# Fitting a minibinder to a halobacterial transcriptional regulator

Our target is a transcriptional regulator from Halobacteria, or possibly one domain of it: MDDELGDIRYIINSKYREYVILDLSEGISYPTKIKDNHDARLPNISRALTELQERDVVEVVADEHPGKLYALTDYGETLVERMYEEELF

We start from this minibinder of 67 residues: VSPPLLRFLENAAEELIETEAAFLSAERNRGRVPKPDREEAEGKYRHAQQSLELAVYAVRGARRREQ

Predicted starting complex, target first:
């Protein structure tokens, strides 16, 4: 029924998933940029991106050498809008 | 080419110009600028270079697919 709340809880239960969402809410980004913005380690950011991709929250929008670019999906944008409206950030 | 991808390219180019100037300034002033600040400026410059490279290849790929 309320799959959005479940996915929102999934995001906020990991600081790494939160970092990813915060960065992608500002636009297209990539793992090294996200990790540097939040003083995190690349494996944790990469894992968070994979987890959010599996839930259709983020997607790969370019997959060219030398790496992948990520963005929020339409669903991911819906989640972020709801998180802001309900002050869950 | 999508507007968000073009904006990413534009931002990367602007970031590169700004971070190159900051990095070169920090290097010229090694005796006055603390090491952590010089390392931050260098990191931001390398990050901007990576962003621009990714953006250029992504835009080139998108243009090929639009043919």

Let's look at the site. The target offers loop residues Ile28, Tyr30, His65 and Pro66, strand residues including Glu64, Gly67 and Leu69, and a helical stretch carrying Thr32, Lys33, Asp36 and Asn37. The binder meets it with Leu5 and Phe8 from its first helix, and with a face of its second helix running from His47 to Arg65.

All the structures and binding effects we discuss are computed, and none is measured. Each mutant is made from the best design so far, which we call the reference, and is compared with it. Replacements are always in the binder.

## 1. Glu53→Asp

We begin in the second helix with Glu53→Asp, a predicted loss. Glutamate rests against the target's Pro66, whereas aspartate, one methylene shorter, holds no steady contact, probably for lack of reach. The binder's Tyr57 also leaves target His65.

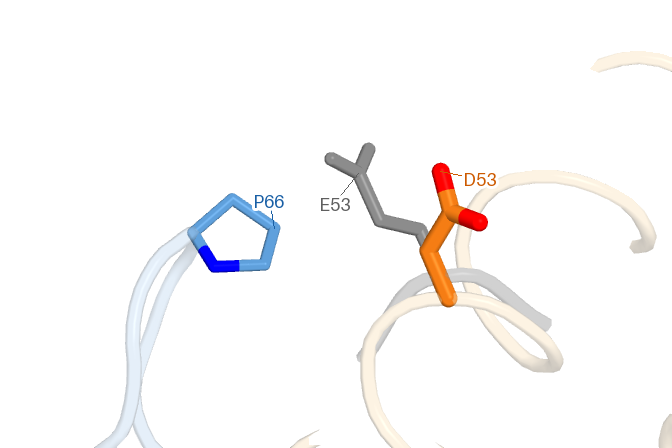
Glu53→Asp beside Pro66, with the old side chain in gray, the new one in orange and the target in blue. Each close-up shows one of several predicted models, with close polar atoms joined by dashes; the discussion ignores those that don't recur across predictions.

## 2. Ser51→Val

With Ser51→Val, the modelled interaction gets much weaker. This second-helix serine lies against the target's Tyr30, with hydrogen bonding that includes the backbone. Valine yields no reliable bound arrangement, perhaps because it removes the hydroxyl and adds branched bulk.

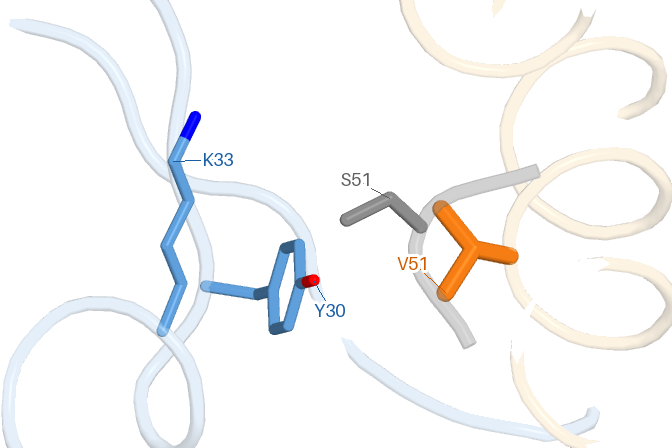
Ser51→Val with target residues Tyr30 and Lys33.

## 3. Leu54→Lys

Leu54→Lys is expected to reduce affinity. Leucine reaches from the second helix to the target's Tyr30, Pro66, Gly67 and Leu69. Lysine keeps all but Gly67, while binder residues Leu5 and Glu53 lose their packing. A charge probably sits poorly on this largely nonpolar patch.

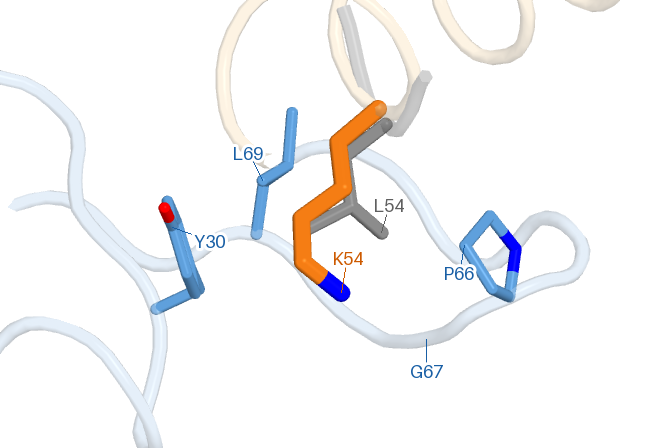
Leu54→Lys among the target's Tyr30, Pro66, Gly67 and Leu69.

## 4. Ser51→Met

Ser51→Met brings a large predicted loss. Where serine hydrogen bonds to target Tyr30, methionine leaves the binder's placement uncertain. It is flexible and unbranched, so branching alone seems unlikely to be the trouble here.

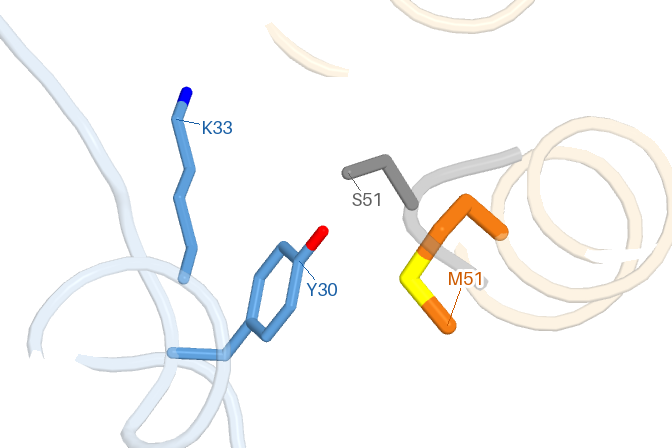
Ser51→Met near the target's Tyr30 and Lys33.

## 5. Phe8→Met/Ser51→Phe

Predicted binding is sharply reduced by Phe8→Met/Ser51→Phe. In the reference, Phe8 covers the target's Ile28, Tyr30 and Leu69, and Ser51 bonds to Tyr30. The mutant has no convincing docked structure. Losing serine could be enough, given what we have seen, but we cannot separate the replacements.

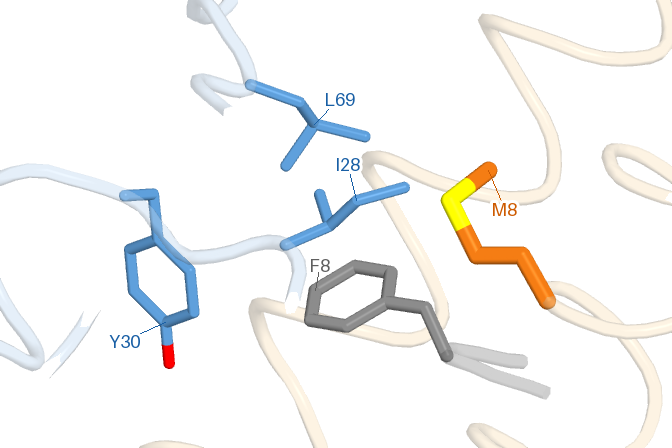
Phe8→Met with target residues Ile28, Tyr30 and Leu69.

## 6. Leu54→Phe

Leu54→Phe gives a predicted gain and becomes the reference. The ring meets the same target residues as leucine, Tyr30, Pro66, Gly67 and Leu69, and plausibly covers them more fully. Elsewhere, the binder's Glu53 gains a hydrogen bond to target His65, while its Leu5 and Tyr57 ease away from Ile28 and Pro66, respectively.

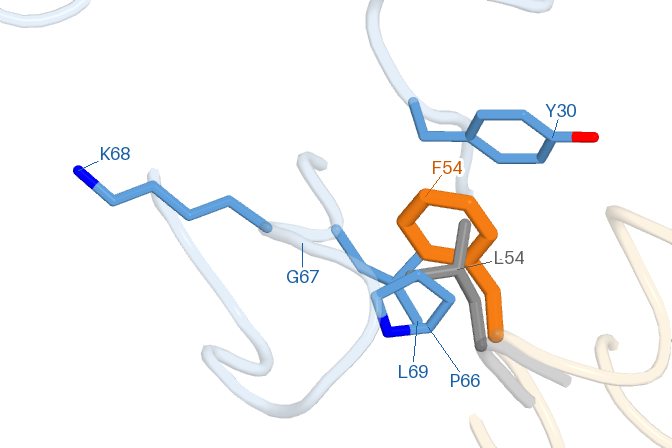
Leu54→Phe among the target's Tyr30, Pro66, Gly67, Lys68 and Leu69.

## 7. Gln50→Leu/Gly61→Ala

The modelled interaction gets stronger with Gln50→Leu/Gly61→Ala, and we carry both second-helix replacements forward. Position 50 trades a hydrogen bond to target Tyr30 for packing that extends from Tyr30 to Thr32 and Pro66. Alanine rests on target Glu64, which glycine only grazes, although the binder's Arg64 loses its salt bridge to that glutamate. Added nonpolar contact may explain the result, but neither replacement can claim it alone.

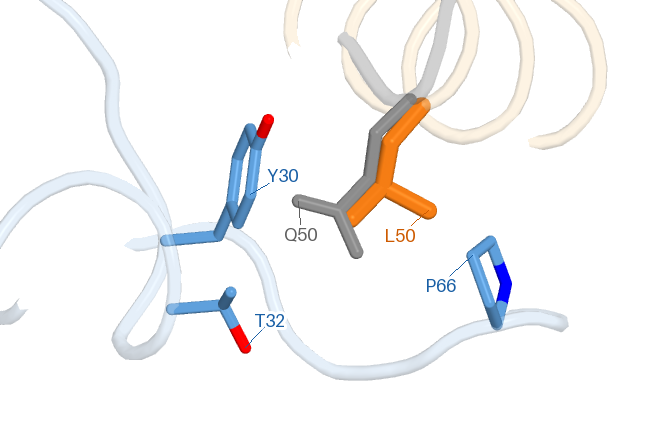
Gln50→Leu with target residues Tyr30, Thr32 and Pro66.

## 8. His47→Gln

His47→Gln is expected to enhance affinity, so it joins the reference. Histidine, in the second helix, by now touches and hydrogen bonds to the target's Asp36. Glutamine instead makes a backbone hydrogen bond with Tyr30, lies against Lys33 and hydrogen bonds to Asn37. Its flexible side chain, tipped with both donor and acceptor, may fit this polar edge better.

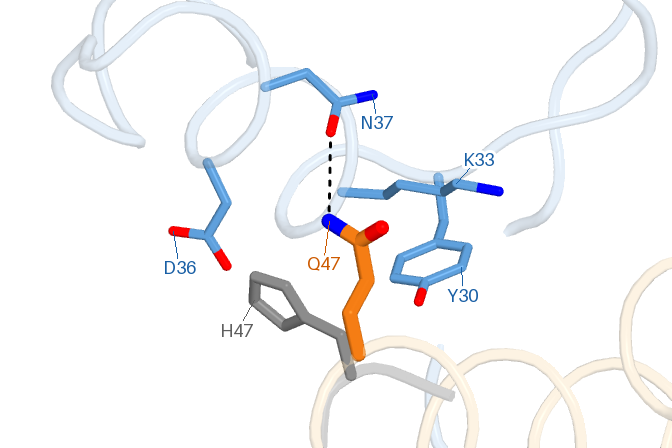
His47→Gln near the target's Tyr30, Lys33, Asp36 and Asn37.

## 9. Leu5→Ala

Back in the first helix, Leu5→Ala ranks far worse. Leucine only brushes the target's Ile28 and Leu69, yet with alanine the binder cannot be placed reliably. Those contacts don't explain so large an effect; perhaps leucine supports the binder's own fold.

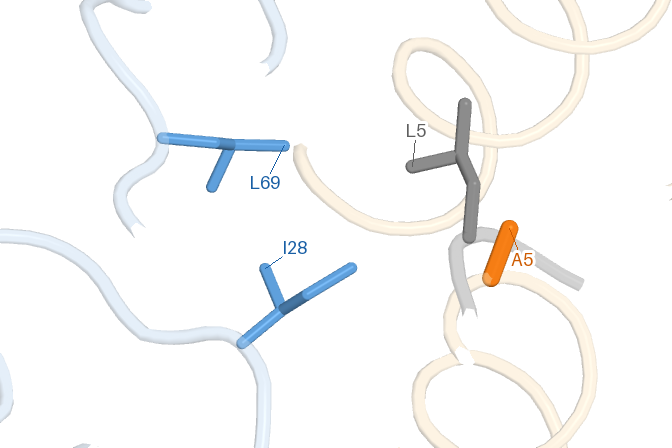
Leu5→Ala with target residues Ile28 and Leu69.

## 10. Leu5→Met

Leu5→Met leaves predicted binding essentially unchanged. Methionine, a flexible hydrophobic residue of similar size, settles more closely against the target's Ile28 and Leu69. That brings no clear advantage, and Leu5 stays.

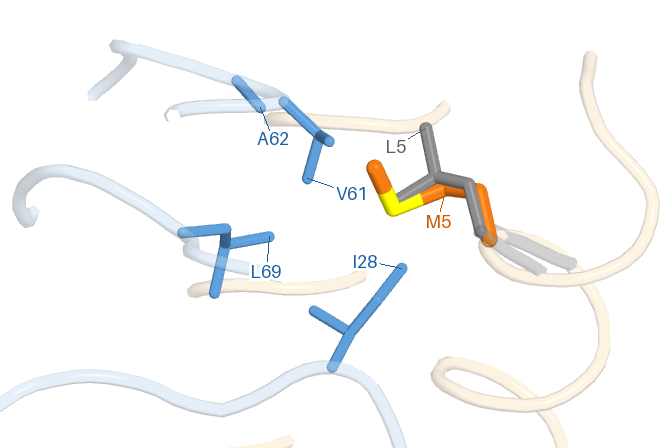
Leu5→Met near the target's Ile28, Val61, Ala62 and Leu69.

## 11. Phe8→Ile

For Phe8→Ile, the predicted loss is large. Phenylalanine spans the target's Ile28, Tyr30 and Leu69, and no dependable complex emerges with isoleucine. Hydrophobicity alone appears insufficient, and the ring's reach or flat face may be needed.

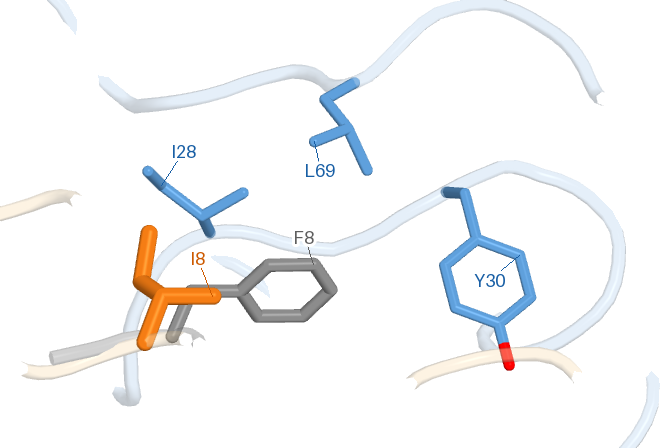
Phe8→Ile, overlaid on the reference's pose, with target residues Ile28, Tyr30 and Leu69.

## 12. Tyr57→Phe

Tyr57→Phe ranks about level with the reference. Either ring leans from the second helix onto the target's His65, suggesting that the hydroxyl contributes little. We keep tyrosine.

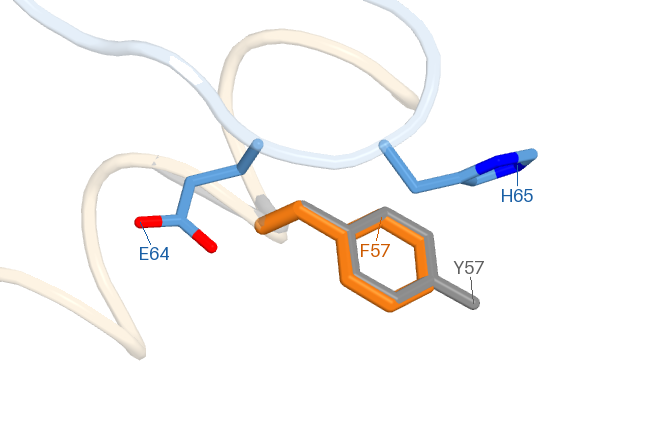
Tyr57→Phe beside the target's Glu64 and His65.

## 13. Glu53→Lys/Ala61→Ser

With Glu53→Lys/Ala61→Ser, predicted binding is reduced. Lysine preserves the hydrogen bond to target His65 and the packing against His65 and Pro66, while serine hardly meets target Glu64, where alanine rests. The cost could come from that loosened contact, the charge reversal, or both.

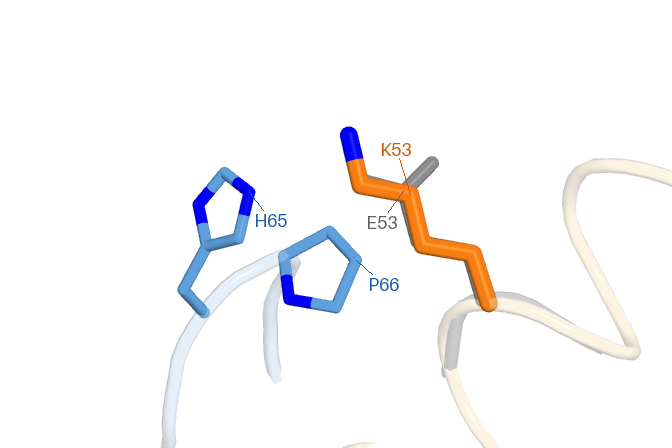
Glu53→Lys with target residues His65 and Pro66.

## 14. Leu50→Arg/Phe54→Lys

Leu50→Arg/Phe54→Lys makes the modelled interaction far weaker. Arginine exchanges leucine's packing against the target's Tyr30, Thr32 and Pro66 for a salt bridge to Asp36, and lysine loses the ring's contact with Gly67. The binder's Lys44 gains a hydrogen bond to target Asn37, but its Glu53 lets go of His65 and Pro66. The new polar links apparently cannot repay the lost packing.

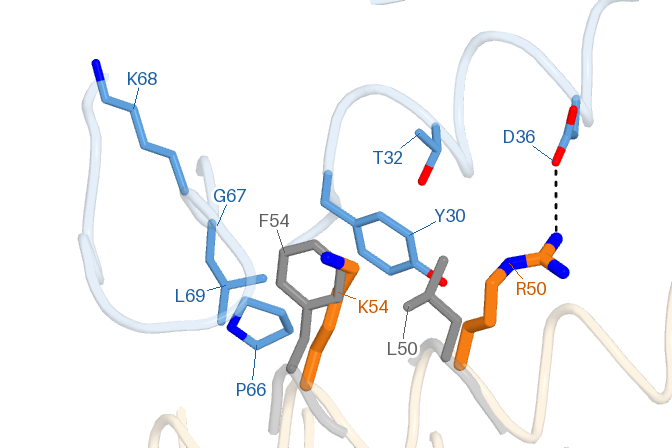
Leu50→Arg/Phe54→Lys with target residues including Tyr30, Thr32, Asp36, Pro66 and Leu69.

## 15. Glu15→Ile

Glu15→Ile is expected to leave affinity much as it is. The first-helix glutamate forms a salt bridge with the target's Lys33, and isoleucine finds no lasting partner. Such bridges often contribute little when water competes for the charges, which may apply here. Glu15 remains.

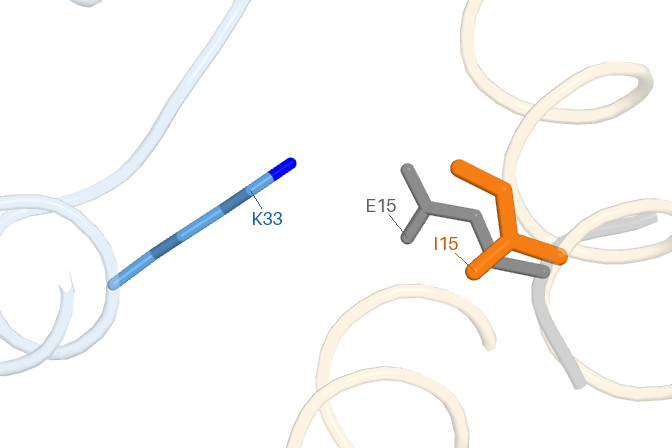
Glu15→Ile beside the target's Lys33.

## 16. Pro4→Arg/Phe54→Asp

We see a large predicted loss with Pro4→Arg/Phe54→Asp. Pro4, in the first helix, only skims target Ile28, whereas Phe54 covers the patch around Tyr30 and Pro66. The mutant has no trustworthy binding geometry. A carboxylate on that nonpolar surface is a likely cause, though arginine may contribute.

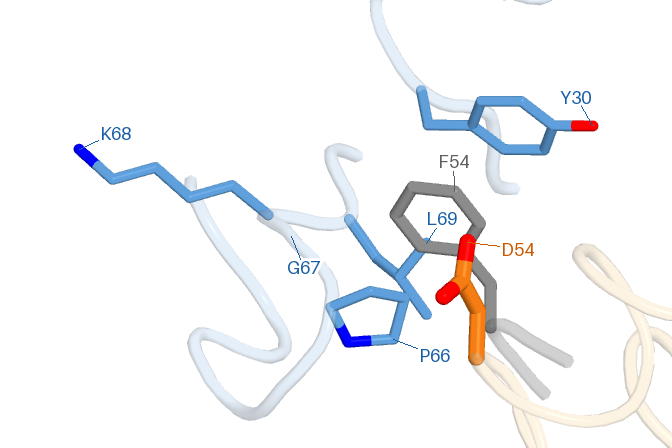
Phe54→Asp among the target's Tyr30, Pro66, Gly67, Lys68 and Leu69.

## 17. Phe54→Leu/Tyr57→Arg

Phe54→Leu/Tyr57→Arg ranks worse. Leucine retains phenylalanine's partners, but arginine makes only glancing contact with the target's Glu64, His65 and Pro66, in place of tyrosine's packing against His65. The binder's Gln47 loses its hydrogen bond to Asn37, and its Glu53 parts from His65. This fits the earlier preference for Phe54, leaving arginine's share uncertain.

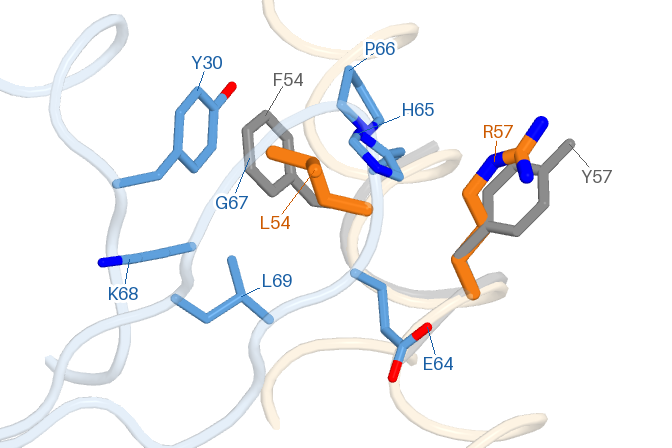
Phe54→Leu/Tyr57→Arg with the target's Tyr30 and Glu64 through Leu69.

## 18. Leu50→Ala/Phe54→Gly

Leu50→Ala/Phe54→Gly is expected to reduce affinity greatly. Both original side chains press against the target's Tyr30 and Pro66, and without them no credible complex is found. Lost nonpolar surface probably matters, and glycine may also destabilize the helix.

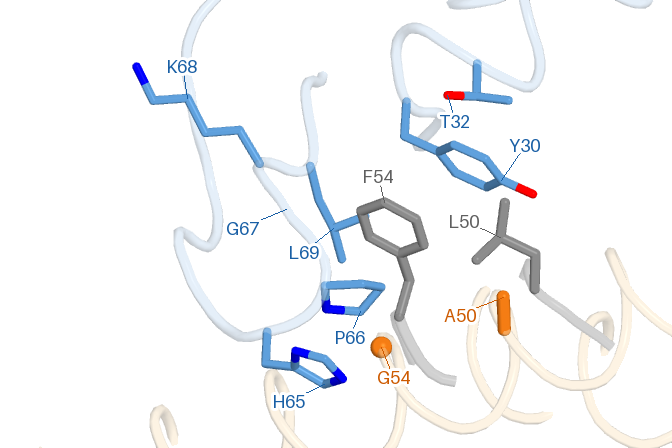
Leu50→Ala/Phe54→Gly with the target's Tyr30, Thr32 and His65 through Leu69.

## 19. Leu5→Phe

With Leu5→Phe, predicted binding is greatly reduced. Where leucine lightly touches the target's Ile28 and Leu69, the ring lies against Ile28 and Val61. Meanwhile, binder Leu50 leaves target Thr32, and binder Arg65 loses its salt bridge to Glu64. The extra bulk may shift how the whole binder sits.

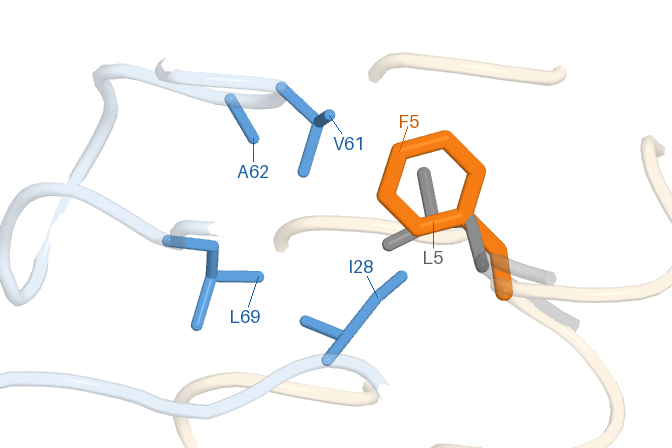
Leu5→Phe near the target's Ile28, Val61, Ala62 and Leu69.

## What this target wants from a binder

The best design is mutant 8, which carries His47→Gln/Gln50→Leu/Leu54→Phe/Gly61→Ala. It ranks far better than the start, and its interface is predicted with confidence.

Here is its sequence: VSPPLLRFLENAAEELIETEAAFLSAERNRGRVPKPDREEAEGKYRQAQLSLEFAVYAVRAARRREQ

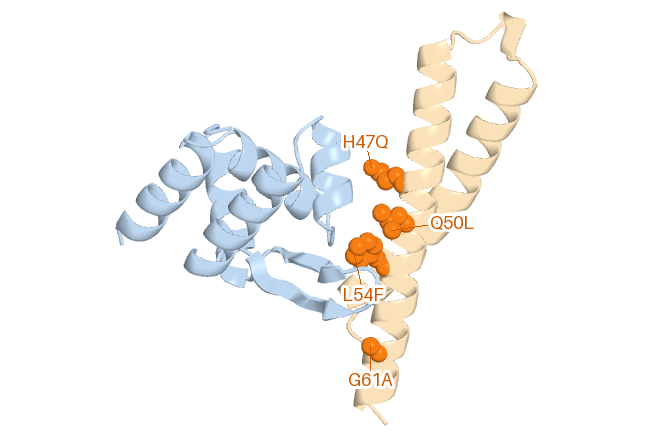
The final complex, with the target in pale blue, the binder in pale orange and side chains that differ from the start as orange spheres.

So what do the predictions favor? At the centre, they favor nonpolar cover around the target's Tyr30, Pro66 and Leu69, supplied by aromatic rings at binder positions 8 and 54. Alongside these, they favor small, hydrogen-bonding Ser51 against Tyr30. Leu50 and Ala61 are favored as a pair.

Around that centre, they favor glutamine at 47, reaching the target's Asn37, and they support keeping Glu53 and an aromatic ring at 57 against His65. Position 5 is best served by a medium-sized hydrophobic residue, leucine or methionine. The binder's Glu15 salt bridge appears dispensable, while its Arg65 bridge to Glu64 is never tested directly.

Finally, the predictions argue against larger hydrophobic residues at 51, isoleucine at 8, a shorter acid at 53, and either alanine or phenylalanine at 5. They also disfavor putting a charge at 54, or trading the nonpolar bulk of 50 and 54 together for charged or tiny side chains.